Target, the hydrogenase maturation factor HypA from Archaea: MIHELQIASNLMQAVLEAAAGYDGVKKVEEVHLSIGRLTFVGEEQLRFCWQAVTEERELLKGSKLVISEEEVKVKCTSCGYQGDLEVKEDPLYHYMLPAFACPGCGSKVEIESGMGIMVRNVKLMVEDPEDDGDG

Starting antibody Fv, with heavy (HC) and light (LC) chains each numbered sequentially: VH: EVQLVESGGDLVKPGGSLKLSCAASGFTFRRFHMSWVRQTPDKRLEWVATISMLDGSTYYPDSVKGRFTISRDNAKNTLYLQMSSLKSEDSAMYYCARMPVPQRDDPPYWGQGTLVTVSA VL: DIVMTQSPSSLTVTAGEKVTMSCTSSQSLNLFGLGRNYLTWYQQKPGQPPKVLIYWASTRASGVPDRFTGSGSGTDFTLTISSVQAEDLAVYYCQNIRIDSGTFGGGTKLELK

Folding the sequences together gives this model.
């Protein structure tokens, strides 16, 4: 099962639910995502899956994912380090999380960012309820 | 006051068909996702169908997919459930439900139910 | 379909005790930082239809006493009754309320000693 396909399907439903709060939505044009590096999401694979799951939904057909990467930020409660952590790629990373050690002292760190997938905003086209001639 | 009033429940034979209706009032019907849920005689609650307010997309569990069709008429403020190829395990109290929407404060709401009995 | 699992299947407690029951989903009900957990708790008293107790995992419905608290996020949710009353004798159900799935847990029956 493709991890990105499941993410794309769930994202489609979340975007539809968010759009339900607005009256007169005609189309979703763009979905702006922040994707944490620790999610192991392939950006190109996600875009492909997004096109596939949205193709038969007129509200979403032709919409684009605008993706930004969320950096890994950590906090070490032992020495007070707070900052970046370089994520080393391992051939087995798809089913194992990397070990996380403080670059300053080697102690266990707490992850503050880099593990989420967040919708930052959605660009919508809404139907104008009045004919103002803007065309 | 929000009201959901189901009707159309009846006694039917296996293999038969039945159409349920749900009359909605007291809220802007077209702005809500709507669903049917049921409670079987052994008190299990089961989701039956959902219809989106956005584009009319419909969703079903595998147990009823291909046999049941949810639909809505926004001009009449009415939700429908067309049931076909009915089985004894479809016997239940069927409820019409208004689903909450994430960016609004409207709570979910259930109707009073309509009884469907499938028996030889 | 998203599988909803409730535990325990039944509880027997003394009035005034704190009660906690669990609901777990096979997929996350917190969709992409949109601020909501797609979970509803219901209370069904004997001979009555189910009543909405808590929606969005933690928002009490109108008229629900403060002793009822919903908590949790993602896949793990908890209903807590801080001091059980005799009127709380019921079966409690959770439901995934995502638009593409509306599956229920099997229920937790609350009984008083």

All structures and binding outcomes here are computational predictions, and none comes from an assay.

## LC position 33

LC G33, in CDR-L1, only grazes the target's strand at I117 and M118. How is predicted binding affected by G33A?

It isn't, really. The added methyl rests on target M118, while LC F32 loses target A14, possibly an even trade.

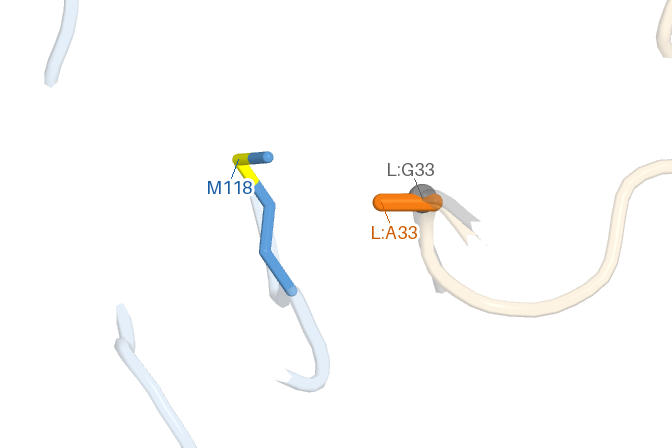
LC G33A beside target M118, with the old side chain gray, the new one orange and target residues blue. These views use one predicted model apiece and draw its polar contacts as dashes; the discussion ignores those that don't recur across predictions.

## LC position 100

LC D100, in CDR-L3, lies against Q13 on the target's helix. Can D100Q be regarded as beneficial for predicted engagement?

No, it is inconsequential. Glutamine keeps that contact, suggesting that the charge is dispensable, though HC H33 loses its hydrogen bond to target E17.

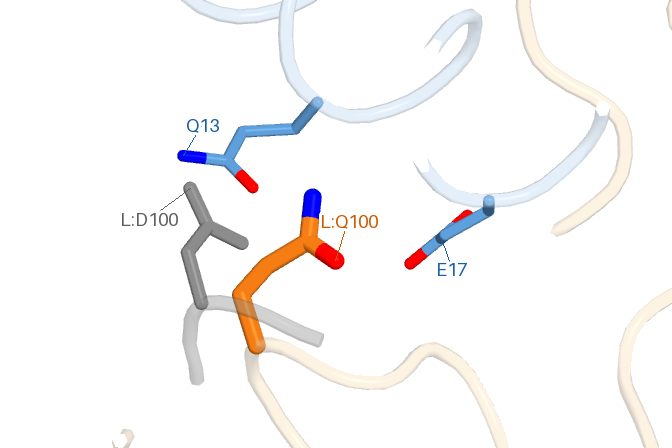
LC D100Q with target Q13 and E17.

## LC position 32

LC F32, in CDR-L1, touches target I7, N10, L11, A14 and I117, and its backbone hydrogen-bonds to that of V119. Is the F32I variant predicted to bind worse than the parent sequence?

No, they're comparable. Isoleucine keeps only target N10 and I117. New contacts elsewhere, including a hydrogen bond from HC R31 to the target's G21 backbone, may offset the losses.

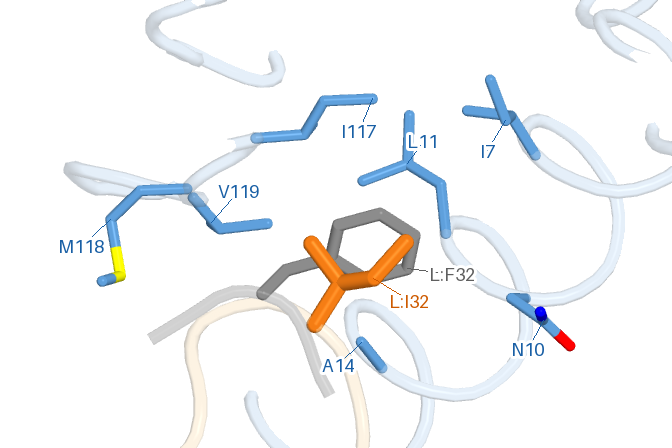
LC F32I with target I7, N10, L11, A14 and I117 to V119.

## HC position 57

HC S57, in CDR-H2, hydrogen-bonds to the target's loop residue R57. How is predicted binding affected by S57A?

Positively, and this candidate becomes the parent sequence. Alanine has no hydroxyl and hardly reaches the arginine, so the contacts leave the gain unexplained.

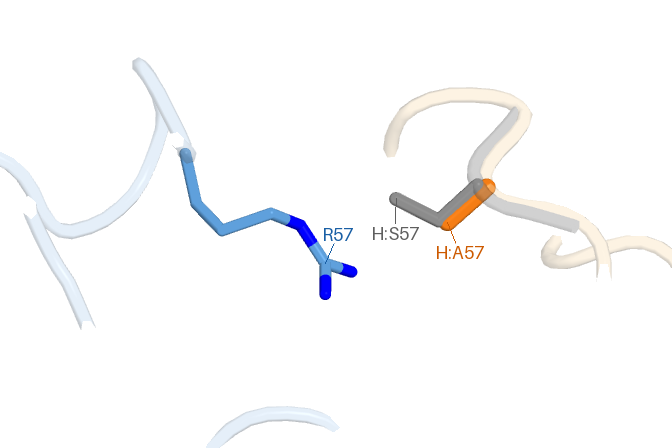
HC S57A beside target R57.

## LC position 99

LC I99, in CDR-L3, sits against target E17. Can I99F be regarded as beneficial for modelled engagement?

No, it is inconsequential. The ring spreads over target Q13, L16 and E17, but HC Y59 loses its hydrogen bond to Q13, perhaps cancelling the extra packing.

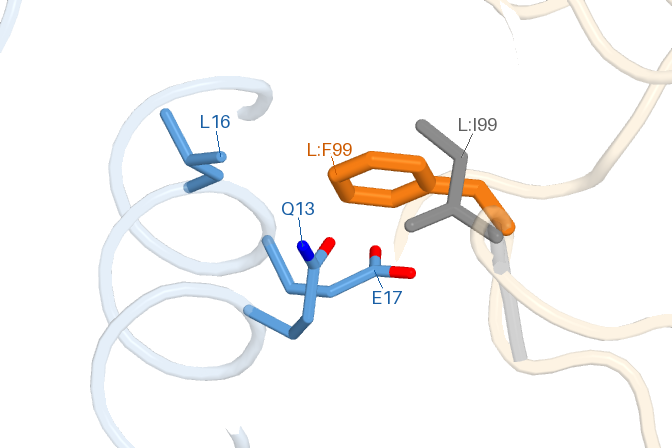
LC I99F with target Q13, L16 and E17.

## HC position 102

HC P102, in CDR-H3, also rests on target E17. Is the P102L variant expected to bind worse than the parent sequence?

No, they're comparable. Leucine adds target A18, while HC R104 slips off target G21. The loop seems to redistribute its contacts without net gain.

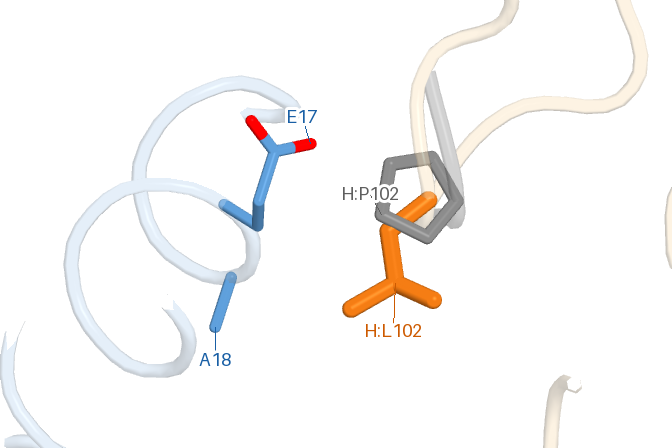
HC P102L with target E17 and A18.

## HC position 52 and LC position 32

HC S52, in CDR-H2, has no lasting target contact. LC F32 touches target N10, L11, A14, I117 and V119, with a backbone hydrogen bond to V119. How is predicted binding affected by HC S52Y/LC F32L?

Positively, and both changes enter the parent sequence. HC Y52 lies against target L16 and L59 and hydrogen-bonds to the L16 backbone, while HC L54 trades target L16 and A20 for V25. LC L32 retains target N10, L11, I117 and the V119 bond. Tyrosine plausibly suits a leucine patch with an accessible backbone, but neither change is tested alone, so neither can take the credit.

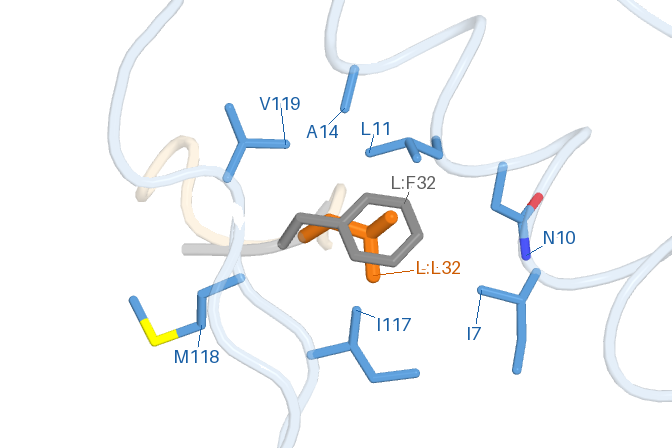
LC F32L with target I7, N10, L11, A14 and I117 to V119.

## LC position 33

LC G33 now just brushes target M118 and V119. Can G33Y be regarded as beneficial for predicted engagement?

Yes, it is beneficial, and the change is carried forward. Tyrosine spans A14 and A18 on the target's helix and V119 on its strand, and LC I99 gains a backbone hydrogen bond to target Q13. The ring probably covers a nonpolar surface that glycine and alanine are too small to fill.

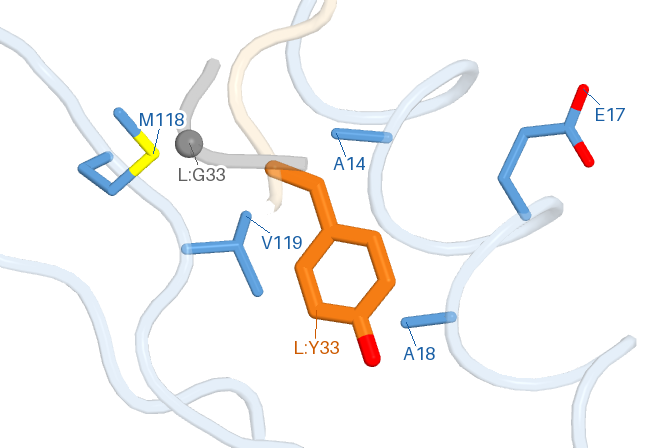
LC G33Y with target A14, E17, A18, M118 and V119.

## HC position 103

HC Q103, in CDR-H3, hydrogen-bonds to the target backbone at E17 and A18. Is the Q103F variant predicted to bind worse than the parent sequence?

Yes, worse. Phenylalanine finds no stable contact, and neighboring HC R104 loses its bond to the target's A20 backbone. This end of the helix likely needs hydrogen-bond donors, which a phenyl ring cannot supply.

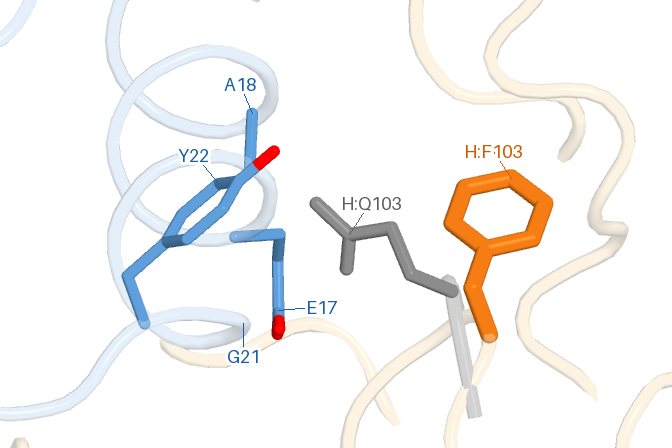
HC Q103F with target E17, A18, G21 and Y22.

## LC position 99

LC I99 now touches target L16 and E17 and makes a backbone hydrogen bond to Q13. How is computed binding affected by I99L?

It isn't, really. Leucine keeps the packing but not the hydrogen bond, and LC Y38 leaves target E17. As with phenylalanine, the position seems tolerant of different hydrophobic shapes.

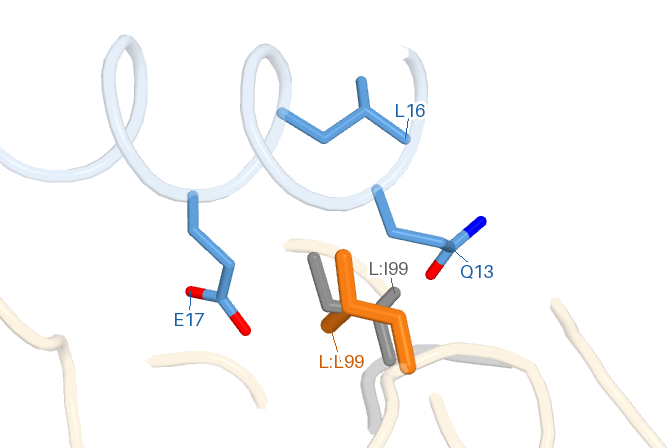
LC I99L with target Q13, L16 and E17.

## LC position 32

LC L32 contacts target N10 and I117, and its backbone bonds to that of V119. Can L32I be regarded as beneficial for predicted engagement?

No, it is detrimental. Isoleucine merely skims the target, the V119 bond disappears, and LC R98 and I99 lose their hold on target Q13. Branching near the backbone may hinder pairing with the strand. Isoleucine also loses that bond in the F32I candidate, without penalty, so the cost apparently depends on its surroundings, which now include LC Y33.

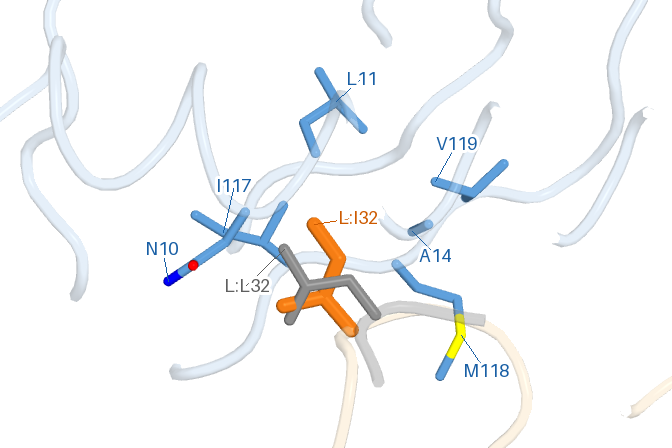
LC L32I with target N10, L11, A14 and I117 to V119.

## LC position 33

LC Y33 covers target A14, A18 and V119. Is the Y33F variant expected to bind worse than the parent sequence?

No, they're comparable. Phenylalanine keeps those contacts and adds target E17, suggesting that the ring matters more than the hydroxyl.

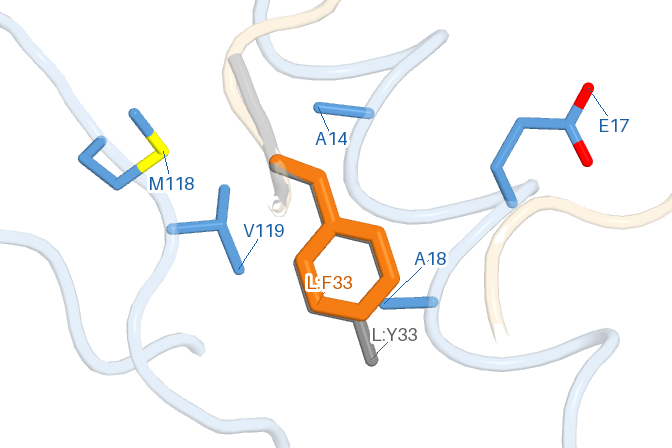
LC Y33F with target A14, E17, A18, M118 and V119.

## LC position 33

The parent sequence still has LC Y33 against target A14, A18 and V119. How is predicted binding affected by Y33V?

Negatively. Valine reaches only target A14, and gains elsewhere, including a salt bridge from HC R31 to target D23, do not compensate. Like alanine, it is probably too short to join helix and strand.

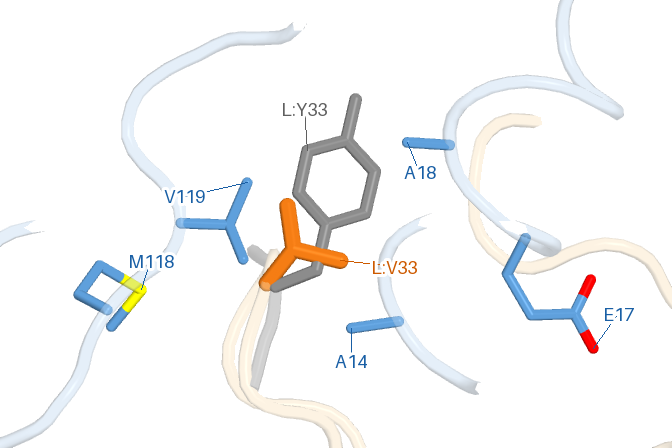
LC Y33V with target A14, E17, A18, M118 and V119.

## LC position 38

LC Y38, in CDR-L1, leans on target E17. Can Y38H be regarded as beneficial for modelled engagement?

No, it is inconsequential. Histidine loses that contact and only grazes target Q13, so the tyrosine's packing probably contributes little.

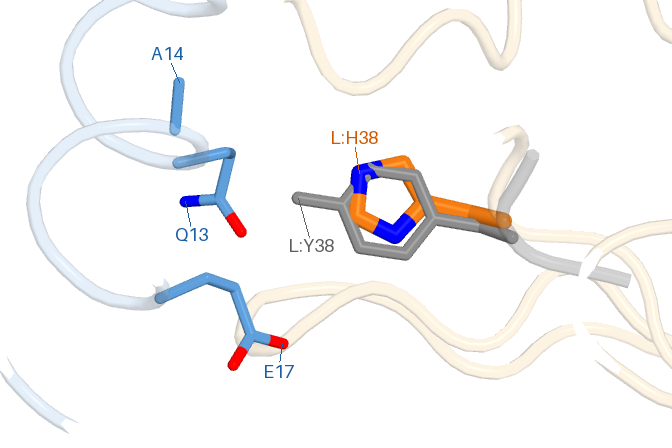
LC Y38H with target Q13, A14 and E17.

## HC position 55

HC D55, in CDR-H2, forms a salt bridge with target R57 and touches L59. Is the D55L variant predicted to bind worse than the parent sequence?

Yes, worse. Leucine lies against target E58 and L59 but cannot pair with the arginine, and HC R104 loses its bond to the target's A20 backbone. Nonpolar packing seems a poor substitute for the charge pair.

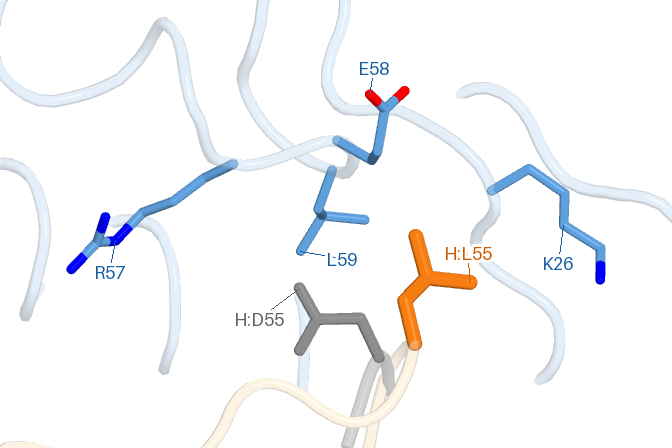
HC D55L with target K26, R57, E58 and L59.

## The resulting design

The best candidate carries HC S52Y/S57A and LC F32L/G33Y. It is predicted to bind far better than the starting design, with a confidently modelled interface.

Its sequence: VH: EVQLVESGGDLVKPGGSLKLSCAASGFTFRRFHMSWVRQTPDKRLEWVATIYMLDGATYYPDSVKGRFTISRDNAKNTLYLQMSSLKSEDSAMYYCARMPVPQRDDPPYWGQGTLVTVSA VL: DIVMTQSPSSLTVTAGEKVTMSCTSSQSLNLLYLGRNYLTWYQQKPGQPPKVLIYWASTRASGVPDRFTGSGSGTDFTLTISSVQAEDLAVYYCQNIRIDSGTFGGGTKLELK

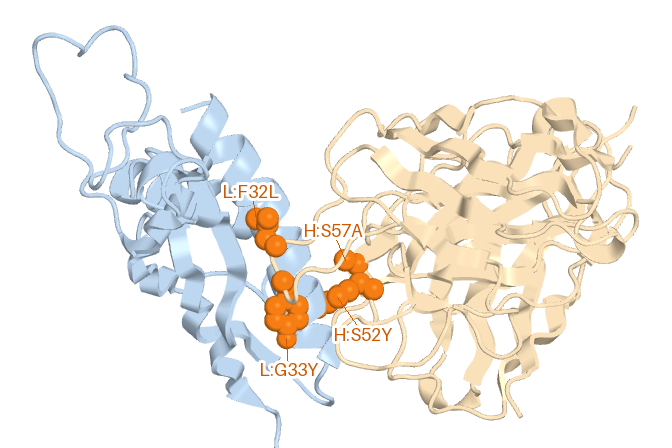
The whole final complex, with the target pale blue, the binder pale orange and the side chains that differ from the start as orange spheres.

## What HypA wants from a binder

The predictions favor a binder that follows the target's helix from N10 to G21 and holds the strand and loops beside it. At the strand, they favor an aromatic ring at LC 33 over target A14, A18 and V119, with leucine at LC 32 keeping the backbone bond to V119. Near target L16 and L59 they favor tyrosine at HC 52, though the evidence comes only jointly with LC F32L. Alanine is preferred to serine at HC 57, for unclear reasons.

The polar anchors to keep are a hydrogen-bond donor such as glutamine at HC 103, facing the target's E17 and A18 backbone, and an acid at HC 55, facing target R57. LC 38, 99 and 100 and HC 102 tolerate the substitutions tried. The predictions argue against small side chains at LC 33, isoleucine at LC 32 in the final design, and hydrophobic replacements for either polar anchor.